# Antibody mutations at the strand surface of an Ig-like domain-containing protein

A phenylalanine, set among mostly small side chains on a run of β-strands, marked the site studied on the target, an Ig-like domain-containing protein. The binder was an antibody Fv.

Target sequence: MVWVEEHTGDGGVASGGAWDKLPTILTVACEGGGDVQVTMQSQGTEVAAFSVGCPAGTAGTGSVAMEAGIVRPGSFTITVDASSQNVRWSLTVTQPE

Starting Fv: VH: QVQLVQSGAEVKKPGASVKVSCKASGYTFKYYHINWMRQAPGQGLEWMGWILPYNGDTTYADKFQGRVTFTLDTSISTAYMELSRLRSDDTAVYYCARTLDPSNNGPLAYWGQGTLVTVSS VL: DVVMTQSPLSLPVTLGQPASISCRSSQSLTSKKFPPILHWYLQKPGQSPQLLIYLASKRFSGVPDRFSGSGSGTDFTLKISRVEAEDVGVYYCMQNFFSPATFGQGTKLEIK

Folding the sequences together gives this model.
Amino acid sequence: MVWVEEHTGDGGVASGGAWDKLPTILTVACEGGGDVQVTMQSQGTEVAAFSVGCPAGTAGTGSVAMEAGIVRPGSFTITVDASSQNVRWSLTVTQPE
Amino acid sequence: QVQLVQSGAEVKKPGASVKVSCKASGYTFKYYHINWMRQAPGQGLEWMGWILPYNGDTTYADKFQGRVTFTLDTSISTAYMELSRLRSDDTAVYYCARTLDPSNNGPLAYWGQGTLVTVSS
Amino acid sequence: DVVMTQSPLSLPVTLGQPASISCRSSQSLTSKKFPPILHWYLQKPGQSPQLLIYLASKRFSGVPDRFSGSGSGTDFTLKISRVEAEDVGVYYCMQNFFSPATFGQGTKLEIK
Repeated sequence: MVWVEEHTGDGGVASGGAWDKLPTILTVACEGGGDVQVTMQSQGTEVAAFSVGCPAGTAGTGSVAMEAGIVRPGSFTITVDASSQNVRWSLTVTQPE
Repeated sequence: QVQLVQSGAEVKKPGASVKVSCKASGYTFKYYHINWMRQAPGQGLEWMGWILPYNGDTTYADKFQGRVTFTLDTSISTAYMELSRLRSDDTAVYYCARTLDPSNNGPLAYWGQGTLVTVSS
Repeated sequence: DVVMTQSPLSLPVTLGQPASISCRSSQSLTSKKFPPILHWYLQKPGQSPQLLIYLASKRFSGVPDRFSGSGSGTDFTLKISRVEAEDVGVYYCMQNFFSPATFGQGTKLEIK
């Protein structure tokens, strides 16, 4: 439903079309030394916050799973705080049936 | 009423393996990380790692990498910790704990009662 | 690994008096947009640990308001405004901002 293939440093994404009848899975991968801090807001409410370590030579990954109803219908935003401008990251948001 | 109920105490010989169970109730099991800790007699707490039941993702503390395995039986909302090649310094109380919210860096809000594992010759 | 250093390690307190426990991390636990990822637990004699304070300053449900937490960066404090007999046990700070998650050595609070 949302896919950021690669971004470097701080960033974010806003999207619409979330459905409250499905769970929501947020996955982040990163590399380049350091870490990323990730938040997701649904209708102004923070519904997820987590961190992922970003090794220099390999990818780190992290996920959270949110039960149906936690993400409200419609738009959401995701913010990524990278520890340095050299951190590269990718992100997916899915609502699997 | 979130509840984590662990299996009973175990006595093992050096070189054996132990598998501790953690049965969850009062919430939807797959959405919350389960962390494992241990505490040697008279000592502090030591984090061993976590598992996310939703997808089976695990993280193990480097100290235990290669000796510890976290597994699940989602049909009965149960997490397992298996520690192999036991040594006398593995004698400890082992705890499972669930995070407060869906998060890998959240507080450990709900703890099992602990499982004493004694390793002696 | 992030080292969590608690002081004091032993804390005898007179009933009704305040108590203060320090926790210092070897790396900053504060990100730009998050509260510090620092949690406090109490382990009463013969029991499992129980959550008291999370994200440095938030009180967990059911924890009496005589418990408070503060701090940022590398320096954190748990305070008990008036110690009661039920507060006896070992207090641990914990960080899980960095992997592996790590605990302080514990502070044993006793009534003298």

All structures and outcomes were computational predictions, and nothing was measured in a laboratory. Each design was built on and compared with the best so far, called the reference, initially the starting Fv. Residues were numbered sequentially along each chain, without an antibody numbering scheme.

## 1. Heavy-chain p.Phe29Tyr + heavy-chain p.Ser103Tyr + light-chain p.Lys32Arg

Heavy-chain Phe29 (CDR-H1) had no consistent target contact, while heavy-chain Ser103 (CDR-H3) hydrogen-bonded to the backbone of target Ala49. Light-chain Lys32 (CDR-L1) formed a salt bridge with target Asp10 and lay against Asp81. The design ranked far worse. It could not be placed reliably on the target, and this comparison singled out no mutation.

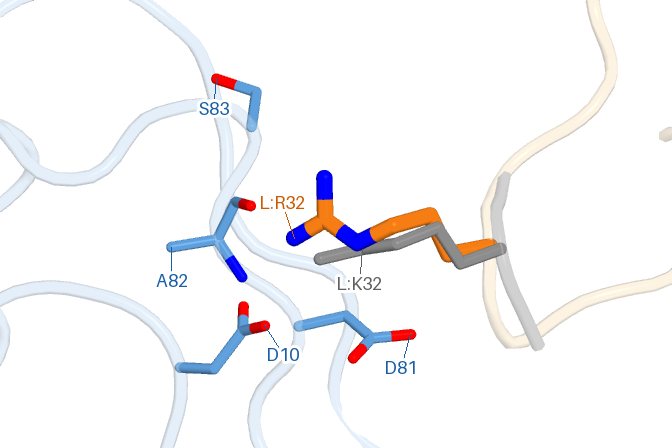
Light-chain p.Lys32Arg is overlaid on the reference pose near target Asp10, Asp81, Ala82 and Ser83, with the old side chain gray, the new orange and target residues blue. Only one of the repeated predictions is pictured each time, with dashes for its possible hydrogen bonds; a bond that most other predictions lack is treated as absent in the text.

## 2. Heavy-chain p.Asn105Met + light-chain p.Lys32His + light-chain p.Phe34Thr

Heavy-chain Asn105 (CDR-H3) touched target Phe50 and hydrogen-bonded to Ser51. In CDR-L1, Lys32 paired with target Asp10, and light-chain Phe34 covered target Gln37, Val38 and Thr39. This combination ranked far worse, with no dependable docking. Giving up an amide, a positive charge and a broad ring together may have removed too much support.

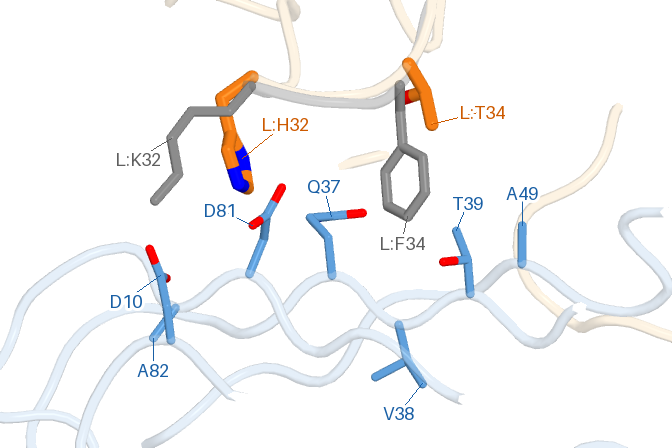
Light-chain p.Lys32His + p.Phe34Thr is overlaid on the reference pose near target Asp10, Gln37, Val38, Thr39 and Asp81.

## 3. Heavy-chain p.His33Phe

Heavy-chain His33 (CDR-H1) only grazed target Ser63. Phenylalanine ranked far worse and left the complex uncertain. So slight an original contact did not explain the loss.

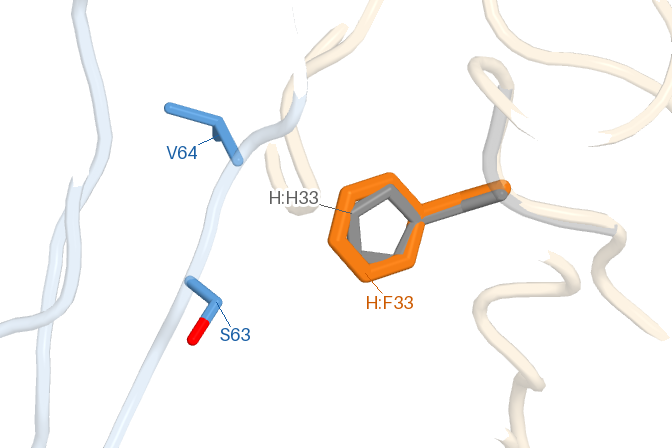
Heavy-chain p.His33Phe is overlaid on the reference pose beside target Ser63 and Val64.

## 4. Heavy-chain p.Ser103Tyr

Heavy-chain Ser103, hydrogen-bonded to the backbone of target Ala49, was changed alone. The result ranked far worse, without a settled orientation. The loop, as it then stood, may have been unable to accommodate a large ring.

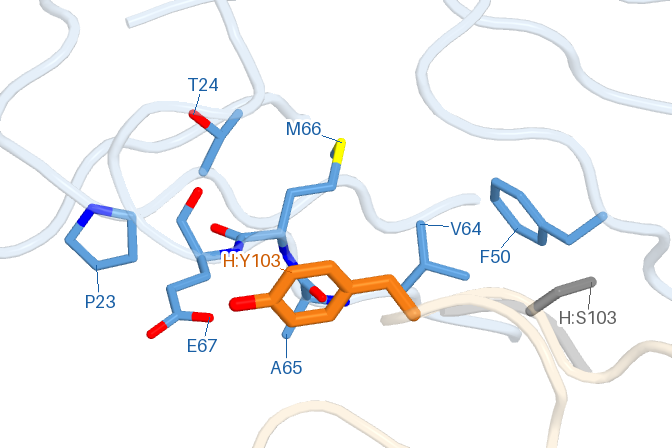
Heavy-chain p.Ser103Tyr is overlaid on the reference pose near target Phe50, Val64, Ala65 and Met66.

## 5. Light-chain p.Lys32Arg

Light-chain Lys32 met two acidic target residues, Asp10 and Asp81. With arginine, the design ranked far worse and gave no trustworthy complex. Conserving the charge was apparently insufficient in the starting arrangement, perhaps because the flat guanidinium group needed a different approach angle.

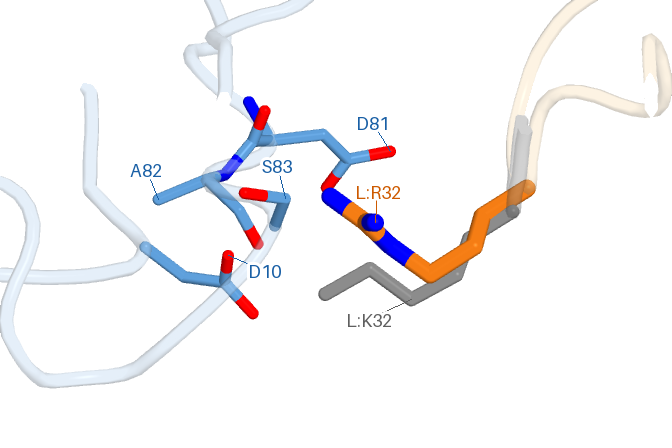
Light-chain p.Lys32Arg is overlaid on the reference pose near target Asp10, Asp81, Ala82 and Ser83.

## 6. Heavy-chain p.Phe29Tyr + light-chain p.Lys32Arg

Heavy-chain Phe29 lacked a lasting target contact, whereas light-chain Lys32 bridged to target Asp10. The pair ranked far worse, and its placement was unresolved. The added tyrosine hydroxyl thus failed to rescue the arginine.

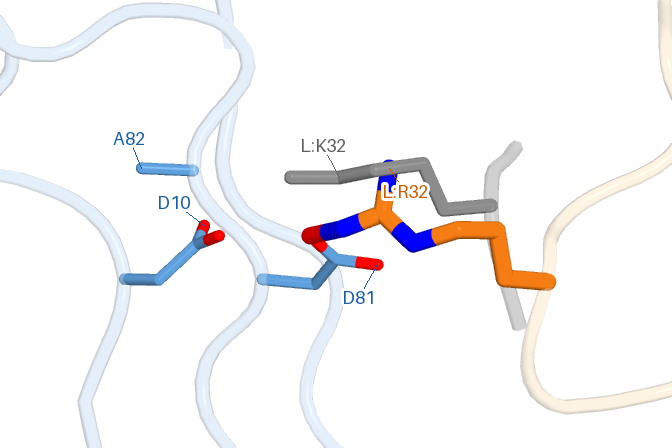
Light-chain p.Lys32Arg is shown with target Asp10, Asp81 and Ala82.

## 7. Heavy-chain p.Tyr54Phe

Heavy-chain Tyr54 (CDR-H2) rested against target Ile25 and Ala65. Without its hydroxyl, the Fv ranked far worse and had no reliable position. The tyrosine had shown no hydrogen bond to the target, so the contacts offered no explanation.

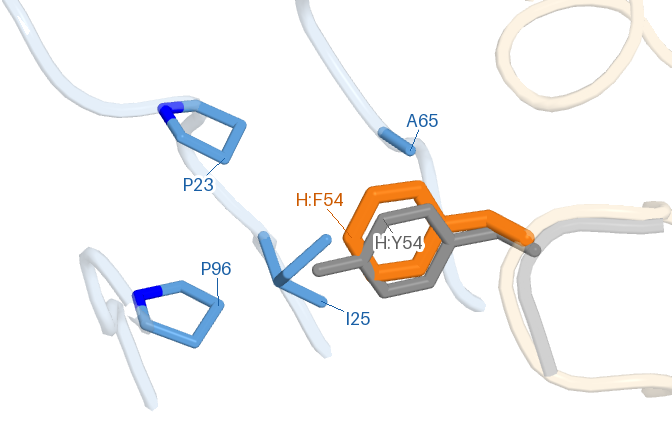
Heavy-chain p.Tyr54Phe is shown with target Pro23, Ile25, Ala65 and Pro96.

## 8. Heavy-chain p.Pro102Gly + p.Ser103Tyr

In CDR-H3, Pro102 brushed target Val64 and Ala65, and heavy-chain Ser103 bonded to the target Ala49 backbone. The design ranked better and became the reference.

Heavy-chain Gly102 made a backbone-to-backbone hydrogen bond with target Ala65. Heavy-chain Tyr103 kept the serine's hydrogen bond and packed against target Ala49, Phe50 and Val64. The Fv shifted: heavy-chain His33 gained a hydrogen bond to target Ser63, and heavy-chain Leu52 reached target Ile25. Heavy-chain Thr28 lost its bond to target Glu67, and heavy-chain Tyr31 and Tyr54 left target Ala65.

Since the tyrosine alone had failed, replacing proline probably freed the loop to seat the ring on this nonpolar patch, while also supplying a backbone NH. Glycine was not tested alone.

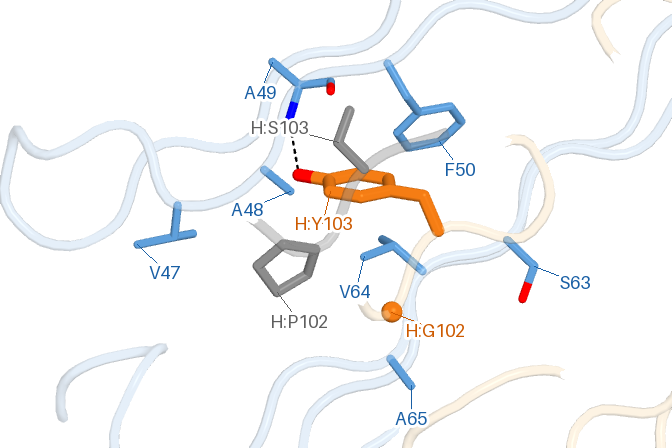
Heavy-chain p.Pro102Gly + p.Ser103Tyr is shown with target Ala49, Phe50, Ser63, Val64 and Ala65.

## 9. Heavy-chain p.Tyr31Ala

Heavy-chain Tyr31 (CDR-H1) lay against target Pro23 and Glu67. Alanine ranked better and was carried forward.

It kept only the contact with target Glu67. Heavy-chain Tyr54 traded target Pro96 for Ala65, heavy-chain Asn55 left target Ile25, and light-chain Lys33 lost a salt bridge to target Asp81. Less bulk may have let neighboring loops settle, although the contacts did not clearly explain the gain.

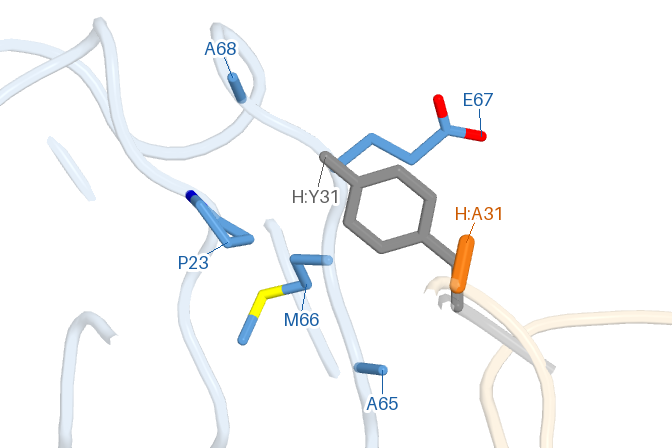
Heavy-chain p.Tyr31Ala is shown with target Pro23, Ala65, Met66 and Glu67.

## 10. Heavy-chain p.Gly102Ala + light-chain p.Ser31Arg

Heavy-chain Gly102 paired with the backbone of target Ala65. Light-chain Ser31 (CDR-L1) touched target Gln37 and hydrogen-bonded to Ser51. Enlarging both gave a design that ranked far worse, with no credible docking. Crowding at either position was a plausible cause.

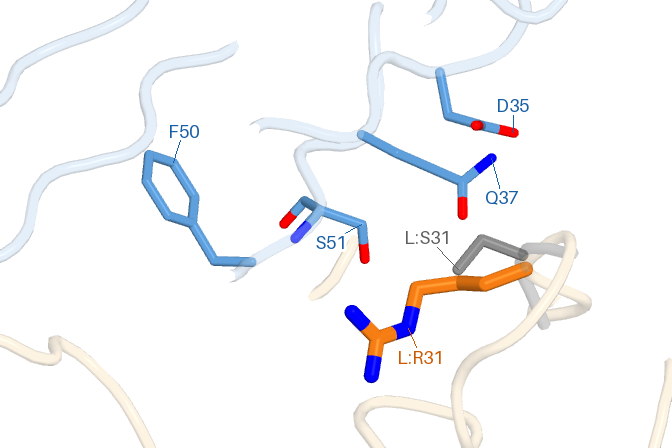
Light-chain p.Ser31Arg is overlaid on the reference pose near target Asp35, Gln37, Phe50 and Ser51.

## 11. Heavy-chain p.Gly102Asn + heavy-chain p.Tyr103Pro + light-chain p.Pro36Ala

Heavy-chain Gly102 bonded to target Ala65, and heavy-chain Tyr103 engaged target Ala49, Phe50 and Val64. Light-chain Pro36 (CDR-L1) had no persistent target contact. Together, the mutations ranked far worse.

Heavy-chain Asn102 still bonded to the target Ala65 backbone and touched Val64 and Ala65, but heavy-chain Pro103 reached only target Val64. Light-chain Ala36 formed no steady contact. Losing the tyrosine's packing and hydrogen bond was a likely cost, though it was not isolated.

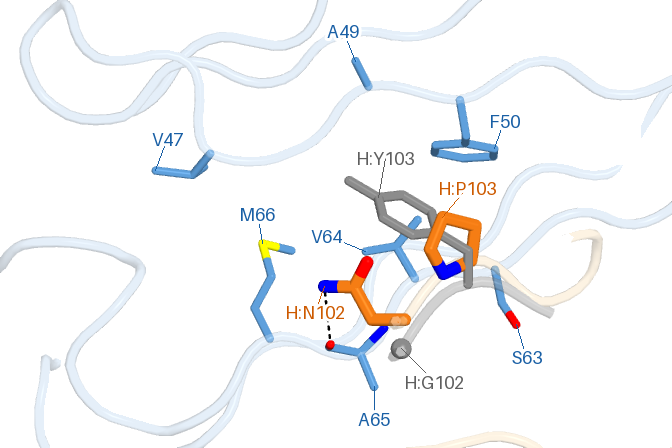
Heavy-chain p.Gly102Asn + p.Tyr103Pro is shown with target Ala49, Phe50, Val64 and Ala65.

## 12. Heavy-chain p.Leu52Phe

Heavy-chain Leu52 (CDR-H2) sat against target Ile25 and Ala65. The phenylalanine design ranked far worse and could not be confidently positioned. Both side chains being hydrophobic, the larger, rigid ring probably fitted poorly.

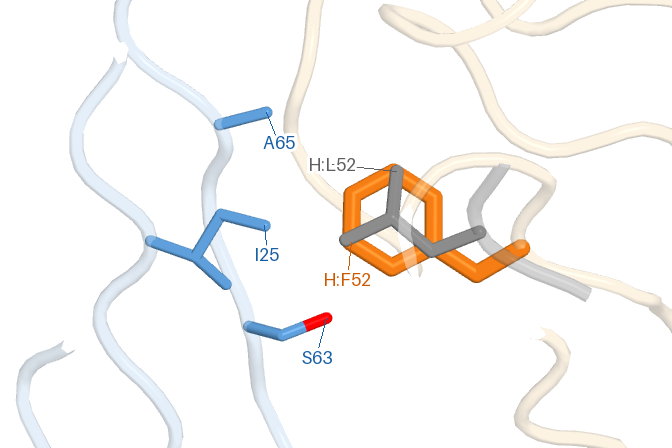
Heavy-chain p.Leu52Phe is shown with target Ile25, Ser63 and Ala65.

## 13. Heavy-chain p.His33Phe + heavy-chain p.Tyr54Leu + light-chain p.Lys32Arg

Heavy-chain His33 touched and hydrogen-bonded to target Ser63, and heavy-chain Tyr54 covered target Pro23, Ile25 and Ala65. Light-chain Lys32 by now only skimmed target Gln37. The design ranked better, and all three mutations entered the reference.

Heavy-chain Phe33 stayed against target Ser63 without the hydrogen bond, and heavy-chain Leu54 contacted target Pro23 and Ile25. Light-chain Arg32 formed salt bridges with target Asp35 and Asp81, bonded to the Asp81 backbone and touched Gln37 and Ser83. Heavy-chain Thr28 and Asn55 regained target Glu67 and Ile25, respectively, while light-chain Lys33 released target Gln37.

Two of these mutations had failed alone in designs 3 and 5. The intervening shift may have changed their surroundings, letting arginine span both carboxylates, but no single mutation could be credited.

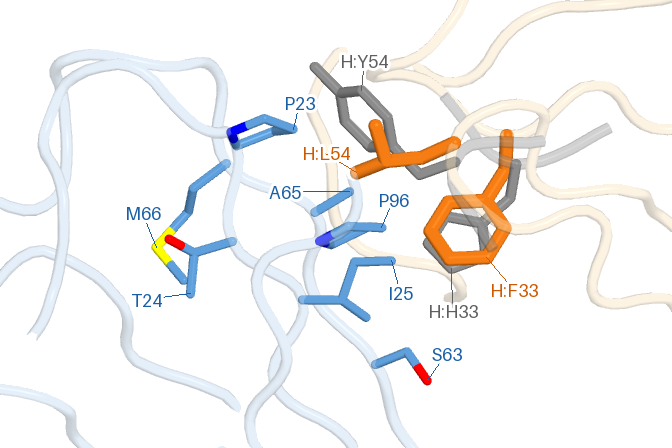
Heavy-chain p.His33Phe + p.Tyr54Leu is shown with target Pro23, Ile25, Ser63 and Ala65.

## 14. Heavy-chain p.Asn55Leu + light-chain p.Arg32Ser

Heavy-chain Asn55 (CDR-H2) touched target Ile25, and light-chain Arg32 bridged target Asp35 and Asp81. This pair ranked worse than the reference.

Heavy-chain Leu55 contacted target Ile25 and Pro96, but heavy-chain Leu52 lost its hold on that isoleucine. Light-chain Ser32 offered only a hydrogen bond to target Gln37, while light-chain Ser31 lost one to the same residue. The missing salt bridges plausibly contributed, though the leucine's effect remained unseparated.

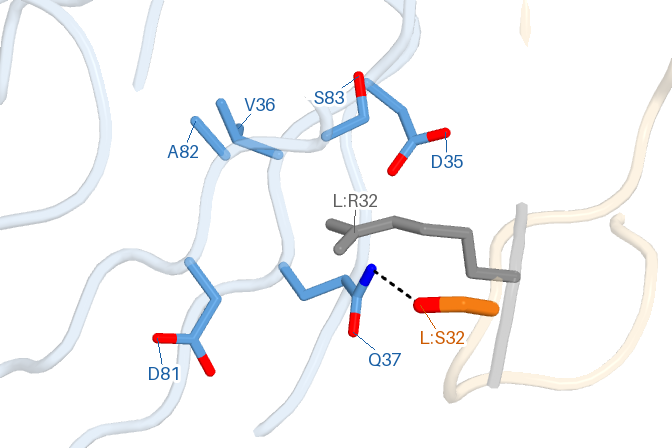
Light-chain p.Arg32Ser is shown with target Asp35, Gln37, Asp81 and Ser83.

## 15. Light-chain p.Phe98Leu

Light-chain Phe98 (CDR-L3) lay over target Gly53 and Pro55. Leucine ranked about the same and was not retained. It touched only target Gly53, suggesting that the proline contact mattered little.

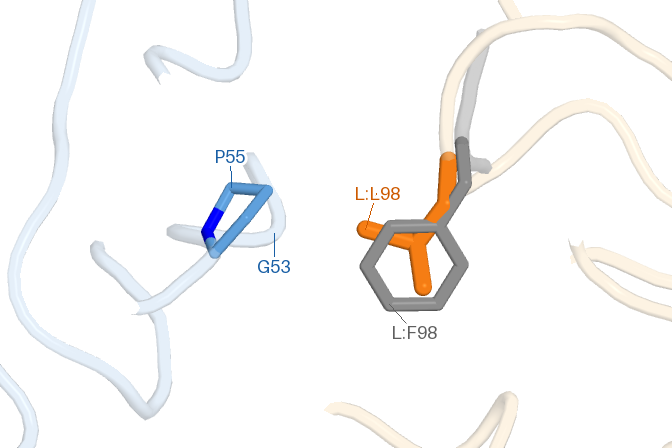
Light-chain p.Phe98Leu is shown with target Gly53 and Pro55.

## The final design and what the predictions favored

Design 13 was the best overall, ranking far better than the start with a confidently predicted interface. It carried heavy-chain p.Tyr31Ala + p.His33Phe + p.Tyr54Leu + p.Pro102Gly + p.Ser103Tyr and light-chain p.Lys32Arg.

Final Fv: VH: QVQLVQSGAEVKKPGASVKVSCKASGYTFKAYFINWMRQAPGQGLEWMGWILPLNGDTTYADKFQGRVTFTLDTSISTAYMELSRLRSDDTAVYYCARTLDGYNNGPLAYWGQGTLVTVSS VL: DVVMTQSPLSLPVTLGQPASISCRSSQSLTSRKFPPILHWYLQKPGQSPQLLIYLASKRFSGVPDRFSGSGSGTDFTLKISRVEAEDVGVYYCMQNFFSPATFGQGTKLEIK

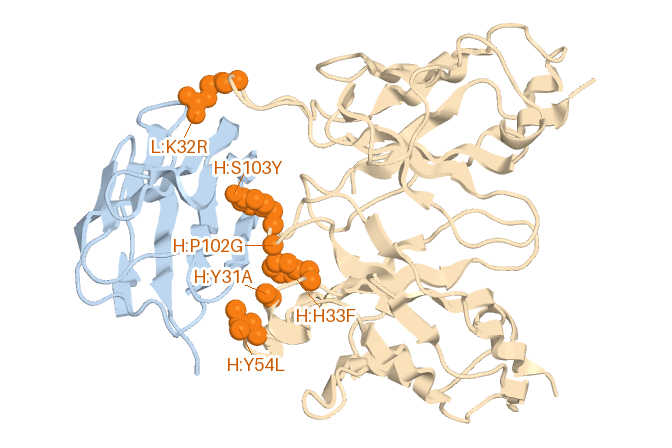
The final complex is shown with the target pale blue, the binder pale orange and side chains differing from the start as orange spheres.

The predictions favored a CDR-H3 that met the target's strand backbone, with heavy-chain Gly102 and Asn104 bonding to target Ala65 and Ser63. Alongside the glycine, an aromatic tyrosine at heavy-chain 103 covered target Ala49, Phe50 and Val64.

On one flank, they favored a small residue at heavy-chain 31 near target Glu67, which took hydrogen bonds from heavy-chain Thr28 and Tyr32, and leucines at heavy-chain 52 and 54 over target Ile25. On the other, the preferred design set positively charged light-chain Arg32 against target Asp35 and Asp81, with light-chain Phe34 and Phe97 along the target strand from Ala49 to Gly53. Light-chain 98 accepted phenylalanine or leucine.

The changes predicted to be worth avoiding were phenylalanine at heavy-chain 52 and combinations that enlarged heavy-chain Gly102 and light-chain Ser31, or removed heavy-chain Tyr103 or light-chain Arg32. Context mattered: heavy-chain Phe33, heavy-chain Tyr103 and light-chain Arg32 each ranked far worse alone in the starting Fv, and were favored only in designs that also had glycine at heavy-chain 102.